The target was an N-acetyltransferase from Mycoplasmatota.

Target sequence: MTDIIKTGNMFHIDSNDKTVAKITYFFEKDDVIVIDHTIVSPELRGQSIAKKLLNTVVEFARENNFKIIPVCSYAVAKLENNDEYSDILYQN

Starting minibinder: RSAVAEEIIETQGFDNYNPATFPAEVRKHRKESEALAKDPNYSEGLRRVARRHAELFRRWEAEQ

The predicted pose of the binder on its target:
Amino acid sequence: MTDIIKTGNMFHIDSNDKTVAKITYFFEKDDVIVIDHTIVSPELRGQSIAKKLLNTVVEFARENNFKIIPVCSYAVAKLENNDEYSDILYQN
Amino acid sequence: RSAVAEEIIETQGFDNYNPATFPAEVRKHRKESEALAKDPNYSEGLRRVARRHAELFRRWEAEQ
């Protein structure tokens, strides 16, 4: 069972007091966040960890009426050109 | 597989590695990152992150 916790602008998974996966963001504007990094340690590969982290950020954005600019490759690949996320994708 | 490829897989959220599709994926991601890095409508912070991503992808491509 994988617990995702939030510390500042980071959603992360820890094991033995070490962060082993994370997704981070920063504010481009008051209501626009940039997903800049998605990092998953080798031991967690094949467990859809990046997907779980991204879903958590998407829920966070919807709850707060934020728009997302995806920058890291995983977030770009999953969010752009996908009608499921049209409500939270930032239009430049 | 190279150290640069391992860095890409880890830091860009790849769930698995497929050597048949990886070169095309890297090229696509590099072009996307380069476009973001040049877009003046975004903050310098965003453009800097995109530039770092593009540089990482270019490093791998240069090894090929």

All structures and binding outcomes described here were computed predictions, not measurements.

## Step 1: V4I/H29F/G45R

All told, the V4I/H29F/G45R variant was predicted to bind much like the start, which was retained. In binder helix 2, Phe29 kept histidine's contact with target Ser73 and also reached Ala77. In helix 3, the new Arg45 lay against target Phe26, which glycine had only grazed. Binder position 4 made no lasting contact either way. The added packing brought no evident gain.

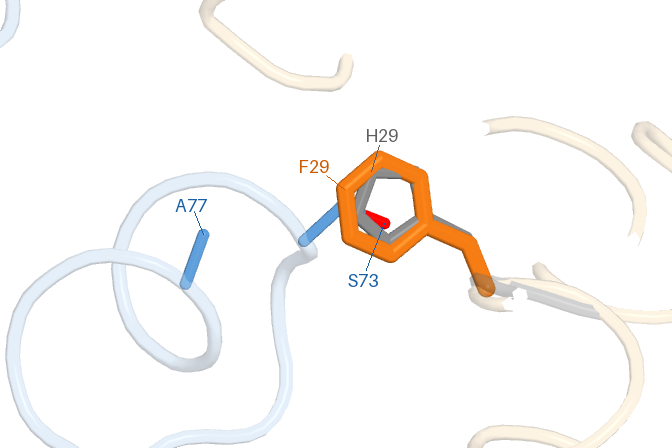
H29F beside target Ser73 and Ala77, with the old side chain gray, the new one orange and target residues blue. The close-ups each come from a single predicted structure, whose polar contacts are dashed; only those that persist from model to model count as bonds in the text.

## Step 2: D15E/H29Y

The D15E/H29Y form was predicted to perform worse than the start. Binder loop residue Asp15 had hydrogen-bonded to the backbone of target Gly46 and Ser48; the longer glutamate bonded to target Lys51 and Tyr74 instead. Binder Tyr29 still touched target Ser73, while binder Glu32 now lay near target Glu80. Either the rearranged loop contacts or these neighboring negative charges could have contributed.

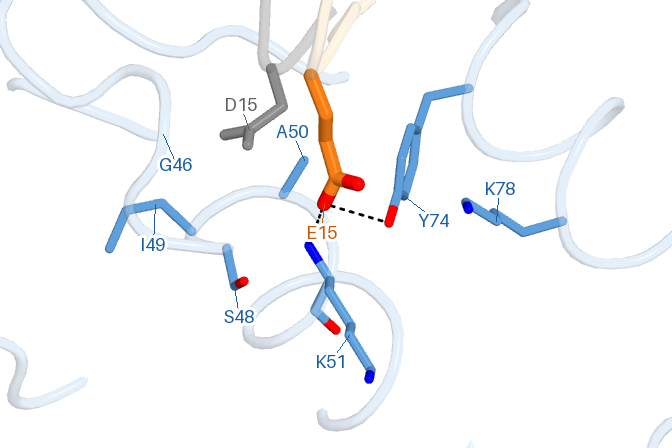
D15E with target Gly46, Ser48, Ala50, Lys51 and Tyr74.

## Step 3: L46F/F57M

Against the target, L46F/F57M made for a far worse predicted binder, with no reliable placement. In binder helix 3, Leu46 had rested on target Val34, Ile69 and Val71, whereas Phe57 had only brushed target Ser73. A rigid ring may have been too bulky for that hydrophobic patch, although replacing Phe57 could also have disturbed the binder's fold.

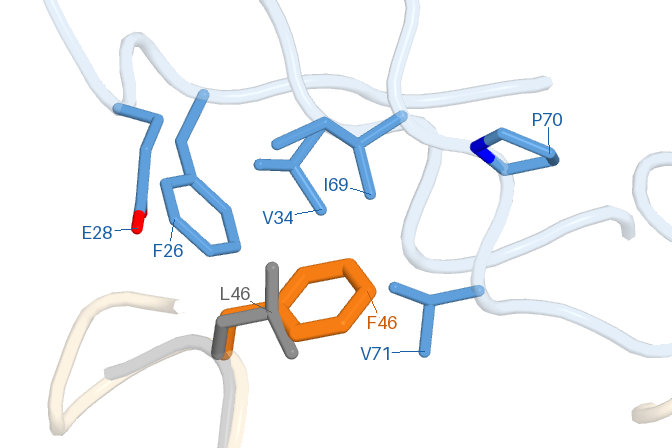
L46F laid onto the earlier pose, near target Val34, Ile69 and Val71.

## Step 4: Y42K/H53R

All told, the Y42K/H53R variant was expected to bind far more weakly, and its position on the target was uncertain. Binder loop residue Tyr42 had lain against target Ile69, Tyr90 and Asn92. In binder helix 3, His53 had bonded to the backbone of target Asp36 and touched Val71 and Cys72. Long, charged chains were plausibly poor substitutes for rings on these largely nonpolar surfaces.

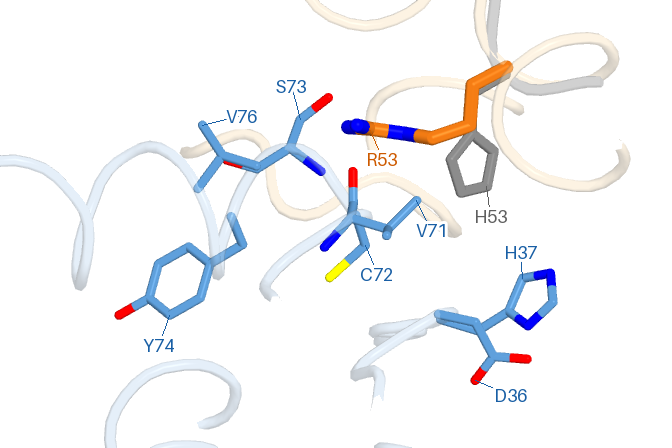
H53R laid onto the earlier pose, near target Asp36, Val71 and Cys72.

## Step 5: E10V/D15E

The E10V/D15E form was modelled as performing on a par with the start. In binder helix 1, Val10 kept the main-chain hydrogen bond to target Val40, which needs no particular side chain, and added packing against Pro42. Binder Glu15 again left target Gly46 for Lys51 and Tyr74. That shift was therefore tolerable here, though valine may have offset a cost.

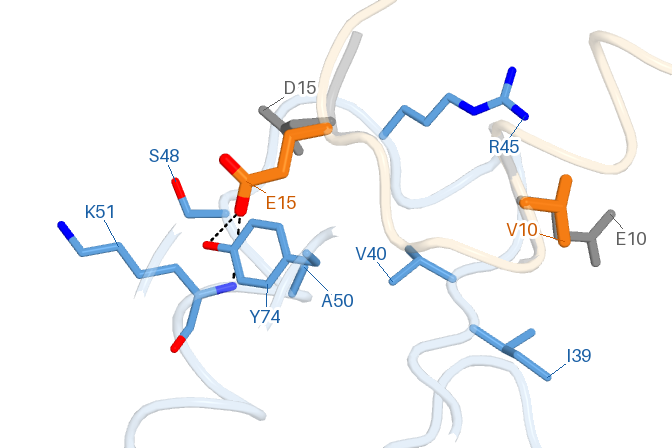
E10V/D15E with target Val40, Ser48, Lys51 and Tyr74.

## Step 6: Y42Q/L46R

Y42Q/L46R made for a far worse binder in the prediction, and no dependable bound arrangement emerged. Binder Tyr42 and Leu46 had both covered target Ile69 and nearby surface. Putting an amide and a charge there probably sacrificed hydrophobic packing, since such groups are costly to remove from water. The start remained the best design so far.

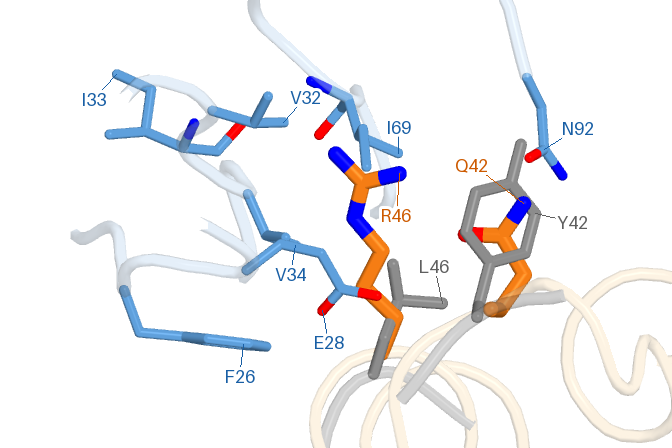
Y42Q/L46R laid onto the earlier pose, near target Glu28, Val34, Ile69 and Asn92.

## Step 7: E32R/S33F

All told, the E32R/S33F variant was predicted to bind more strongly, and both helix 2 changes were carried forward. Binder Glu32 had scarcely reached target Val76. Arginine packed against it, formed a salt bridge with target Glu80 and bonded to the backbone of Pro70. Binder Phe33 met target Val71, where serine had lacked a steady partner. Charge pairing and hydrophobic burial could both have helped, outweighing some lost contacts at binder Asp15.

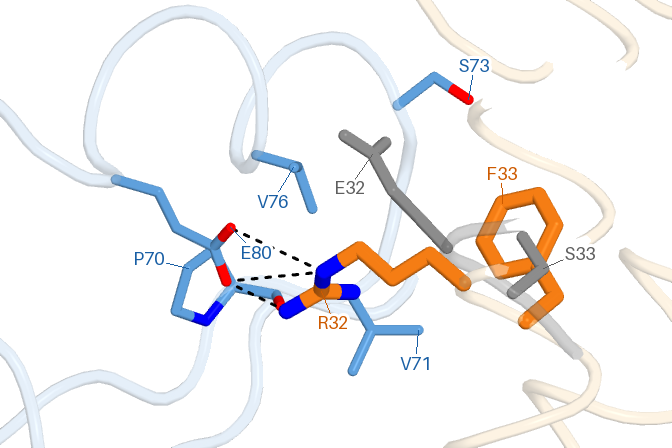
E32R/S33F with target Pro70, Val71, Val76 and Glu80.

## Step 8: I9Y/Q12S

Against the target, the I9Y/Q12S form was computed to perform far worse than the best design so far. In binder helix 1, Tyr9 largely lost isoleucine's packing against target Arg45. Binder Ser12 kept its main-chain bonds to target Thr38 and Tyr74 but lost glutamine's hydrogen bonds and packing with Ser73. Serine was probably too short, though either change could have driven the decline.

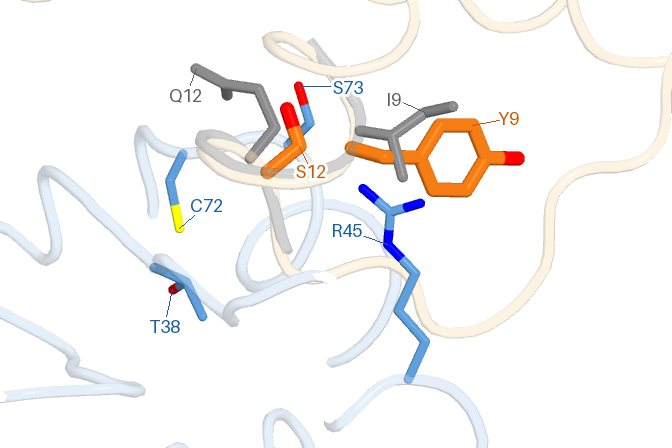
I9Y/Q12S with target Thr38, Arg45, Cys72 and Ser73.

## Step 9: R32K/V49L/H53N

R32K/V49L/H53N made for a worse predicted binder. Binder Lys32 preserved the salt bridge to target Glu80 but lost the bond to Pro70. In helix 3, binder Leu49 touched target Val71 as well as Asp36. Binder Asn53 gave up histidine's contacts with target Asp36 and His37 for a bond to the Val71 backbone. The losses may have outweighed the additions, but no single change was isolated.

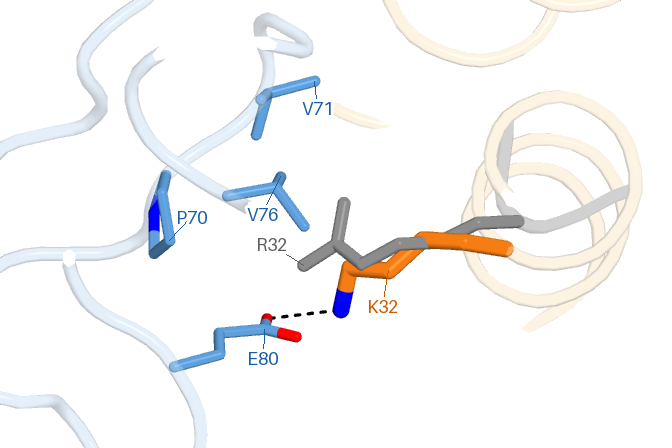
R32K with target Pro70, Val71, Val76 and Glu80.

## Step 10: H29F/L46A

All told, the H29F/L46A variant was expected to bind more strongly and became the best design so far. Binder Phe29 again extended to target Ala77, while Ala46 surrendered most of leucine's packing around target Val34, Ile69 and Val71. Binder Asp15 regained contacts with target Gly46 and bonded to Gln47, although binder Gln12 lost some hydrogen bonds.

H29F had brought no net gain within step 1, so the smaller residue at 46 may have let the binder settle better. Alternatively, Phe29 may have benefited from having Phe33 one helical turn away.

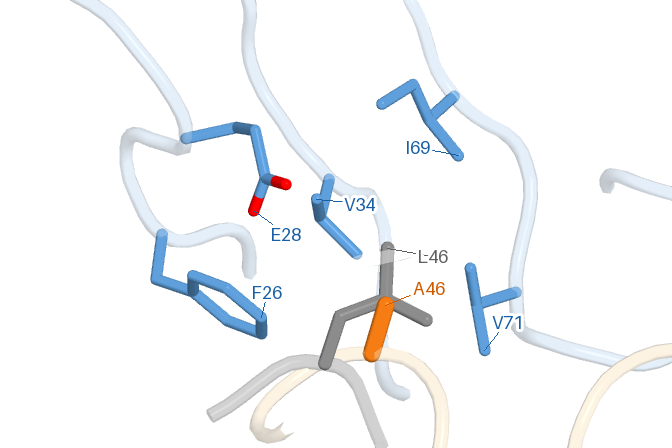
L46A with target Phe26, Glu28, Val34, Ile69 and Val71.

## Step 11: G13T/F33H

The G13T/F33H form was predicted to perform far worse than the best design so far. Binder Phe33 had by now covered target Val71, Cys72, Ser73 and Val76; the more polar histidine packed only against Ser73 and bonded to the Val71 backbone. Replacing a loop glycine, binder Thr13 added packing against target Thr38, Val40 and Tyr74, while binder Asp15 lost its hold on target Gly46. Loop crowding and reduced hydrophobic cover were both plausible causes.

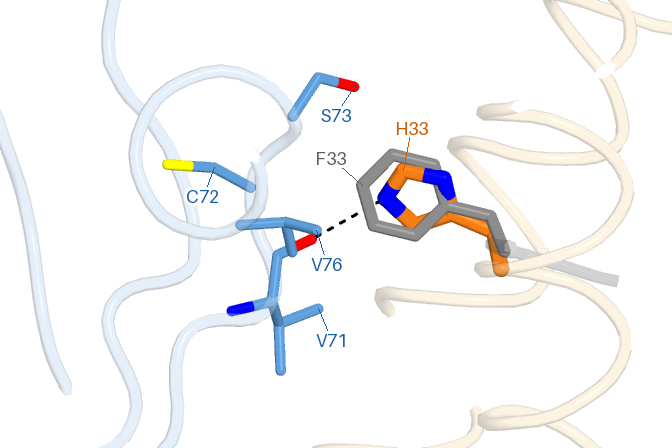
F33H with target Val71, Cys72, Ser73 and Val76.

## Step 12: R1N/E10L/F33W

Against the target, R1N/E10L/F33W made for a worse binder as modelled. At the binder's N-terminus, Asn1 removed a positive charge near target Arg45. However, binder Leu10 touched target Ile39 in place of the main-chain bond to Val40, and binder Trp33 lost target Ser73. Binder Ile9 and Asp15 also shed contacts, suggesting that a shift around helix 1 outweighed any relief of repulsion.

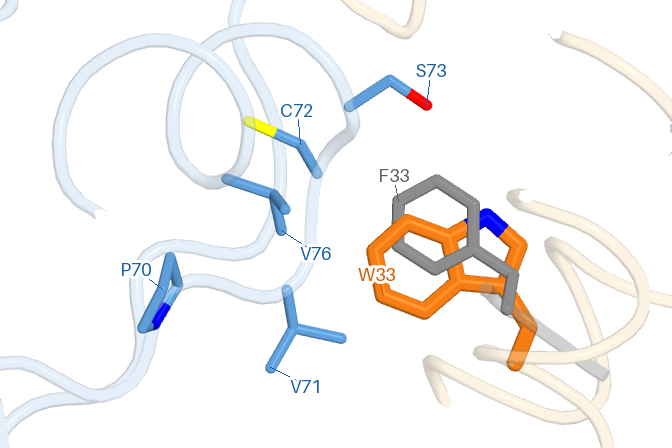
F33W with target Val71, Cys72, Ser73 and Val76.

## Step 13: Q12S/R32K

All told, the Q12S/R32K variant was predicted to bind more weakly. Binder Ser12 again lost glutamine's hydrogen bond to target Ser73, and neighboring binder Gly13 lost its bond to target Thr38. Binder Lys32 still paired with target Glu80. This pointed toward the shortening at position 12, although lysine had also appeared in a weaker variant and could not be cleared.

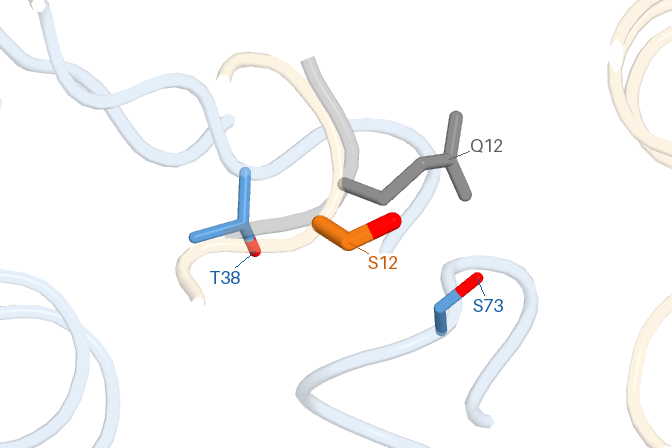
Q12S with target Thr38 and Ser73.

## Step 14: L36F/N41D

The L36F/N41D form was computed to perform about as well as the best design so far and was not kept. In binder helix 2, Phe36 reached target Ile69 in addition to Val71. In the following loop, binder Asp41 hydrogen-bonded to target Asn92, which asparagine had already touched. Binder Asp15 meanwhile lost contacts with target Gly46 and Gln47, perhaps cancelling these gains.

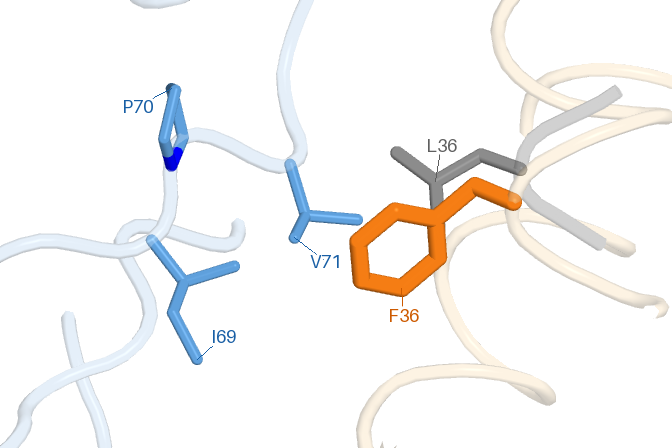
L36F with target Ile69, Pro70 and Val71.

## Step 15: I9L/L36I/G45R

I9L/L36I/G45R made for a better predicted binder, and all three changes were kept. Binder Leu9 preserved packing against target Arg45. Binder Ile36 withdrew from target Val71, which binder Tyr42 now reached. The binder's own Arg45 lay against target Phe26, a pairing that can be favorable between a cation and an aromatic ring. That contact had appeared without net benefit in step 1, so the contacts did not fully explain the gain.

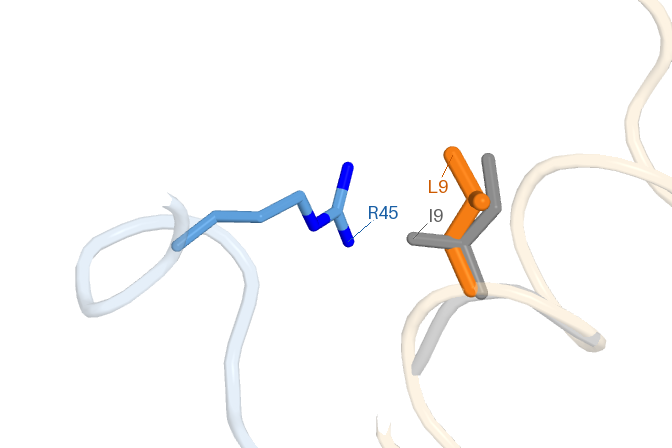
I9L beside target Arg45.

## Step 16: E6D/L9D/F29L

All told, the E6D/L9D/F29L variant was expected to bind far more weakly. In binder helix 1, the shorter Asp6 lost glutamate's salt bridge to target Arg45. Binder Asp9 still touched that arginine but formed no replacement bridge, and binder Glu10 lost its contacts with target Val40, Ser41 and Pro42. Binder Leu29 traded target Ala77 for Val76. Aspartate favors helices poorly, so helix 1 may also have been unsettled.

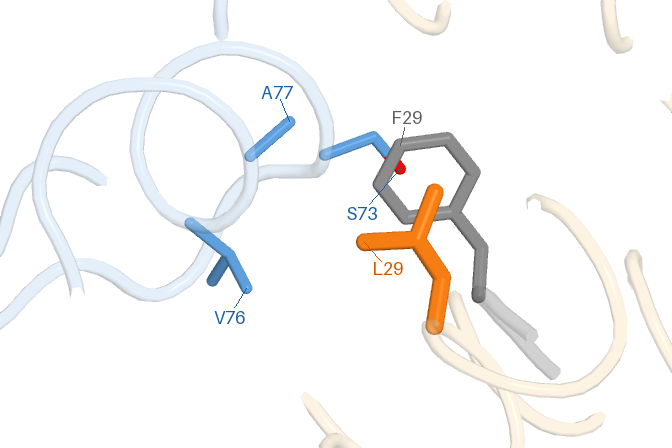
F29L with target Ser73, Val76 and Ala77.

## Step 17: D15N/Y42F

The D15N/Y42F form was predicted to perform on a par with the best design so far, which stayed unchanged. Binder Asn15 reproduced aspartate's bonds to the backbone of target Gly46, Gln47 and Ser48, suggesting that shape mattered more than charge. Binder Phe42 kept target Ile69 but lost Val71, and the tyrosine hydroxyl appeared dispensable.

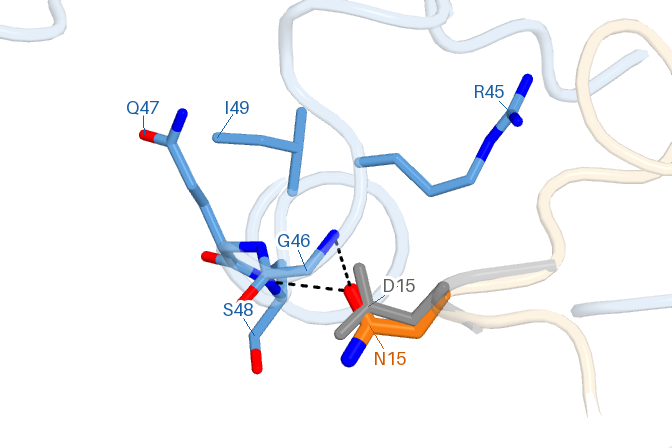
D15N with target Gly46, Gln47 and Ser48.

## The final design and the target's preferences

The overall best design came from step 15 and carried I9L/H29F/E32R/S33F/L36I/G45R/L46A. It was predicted to bind far better than the start, with a confidently modelled interface.

Final sequence: RSAVAEEILETQGFDNYNPATFPAEVRKFRKRFEAIAKDPNYSERARRVARRHAELFRRWEAEQ

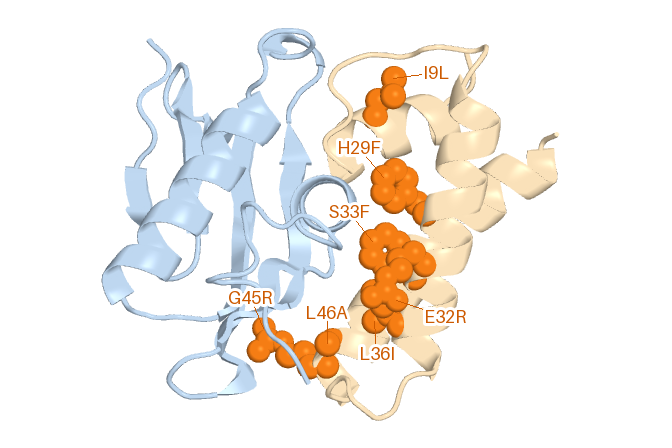
The final complex, with the target pale blue, the binder pale orange and side chains that differ from the start as orange spheres.

The predictions favored hydrophobic cover over the target's Val71 to Ala77 stretch, supplied by binder Phe29 and Phe33, with Arg32 alongside to meet target Glu80. At target Arg45, they favored binder Glu6 for charge pairing and an aliphatic residue at position 9. Hydrogen bonding came from the main chain of binder Glu10 and Gly13, from Gln12 reaching target Ser73, and from aspartate or asparagine at binder position 15.

Along the target's strands, the favored binder had an aromatic ring at 42, a small side chain at 46, valine at 49 and histidine at 53, with its Arg45 against target Phe26.

Predicted binding fell in variants with nonaromatic polar residues at binder position 42, phenylalanine or arginine at 46, histidine or tryptophan at 33, lysine at 32, serine at 12, threonine at 13, aspartates in helix 1 or replacements for His53. Because every change came with others, these preferences were inferences from combinations.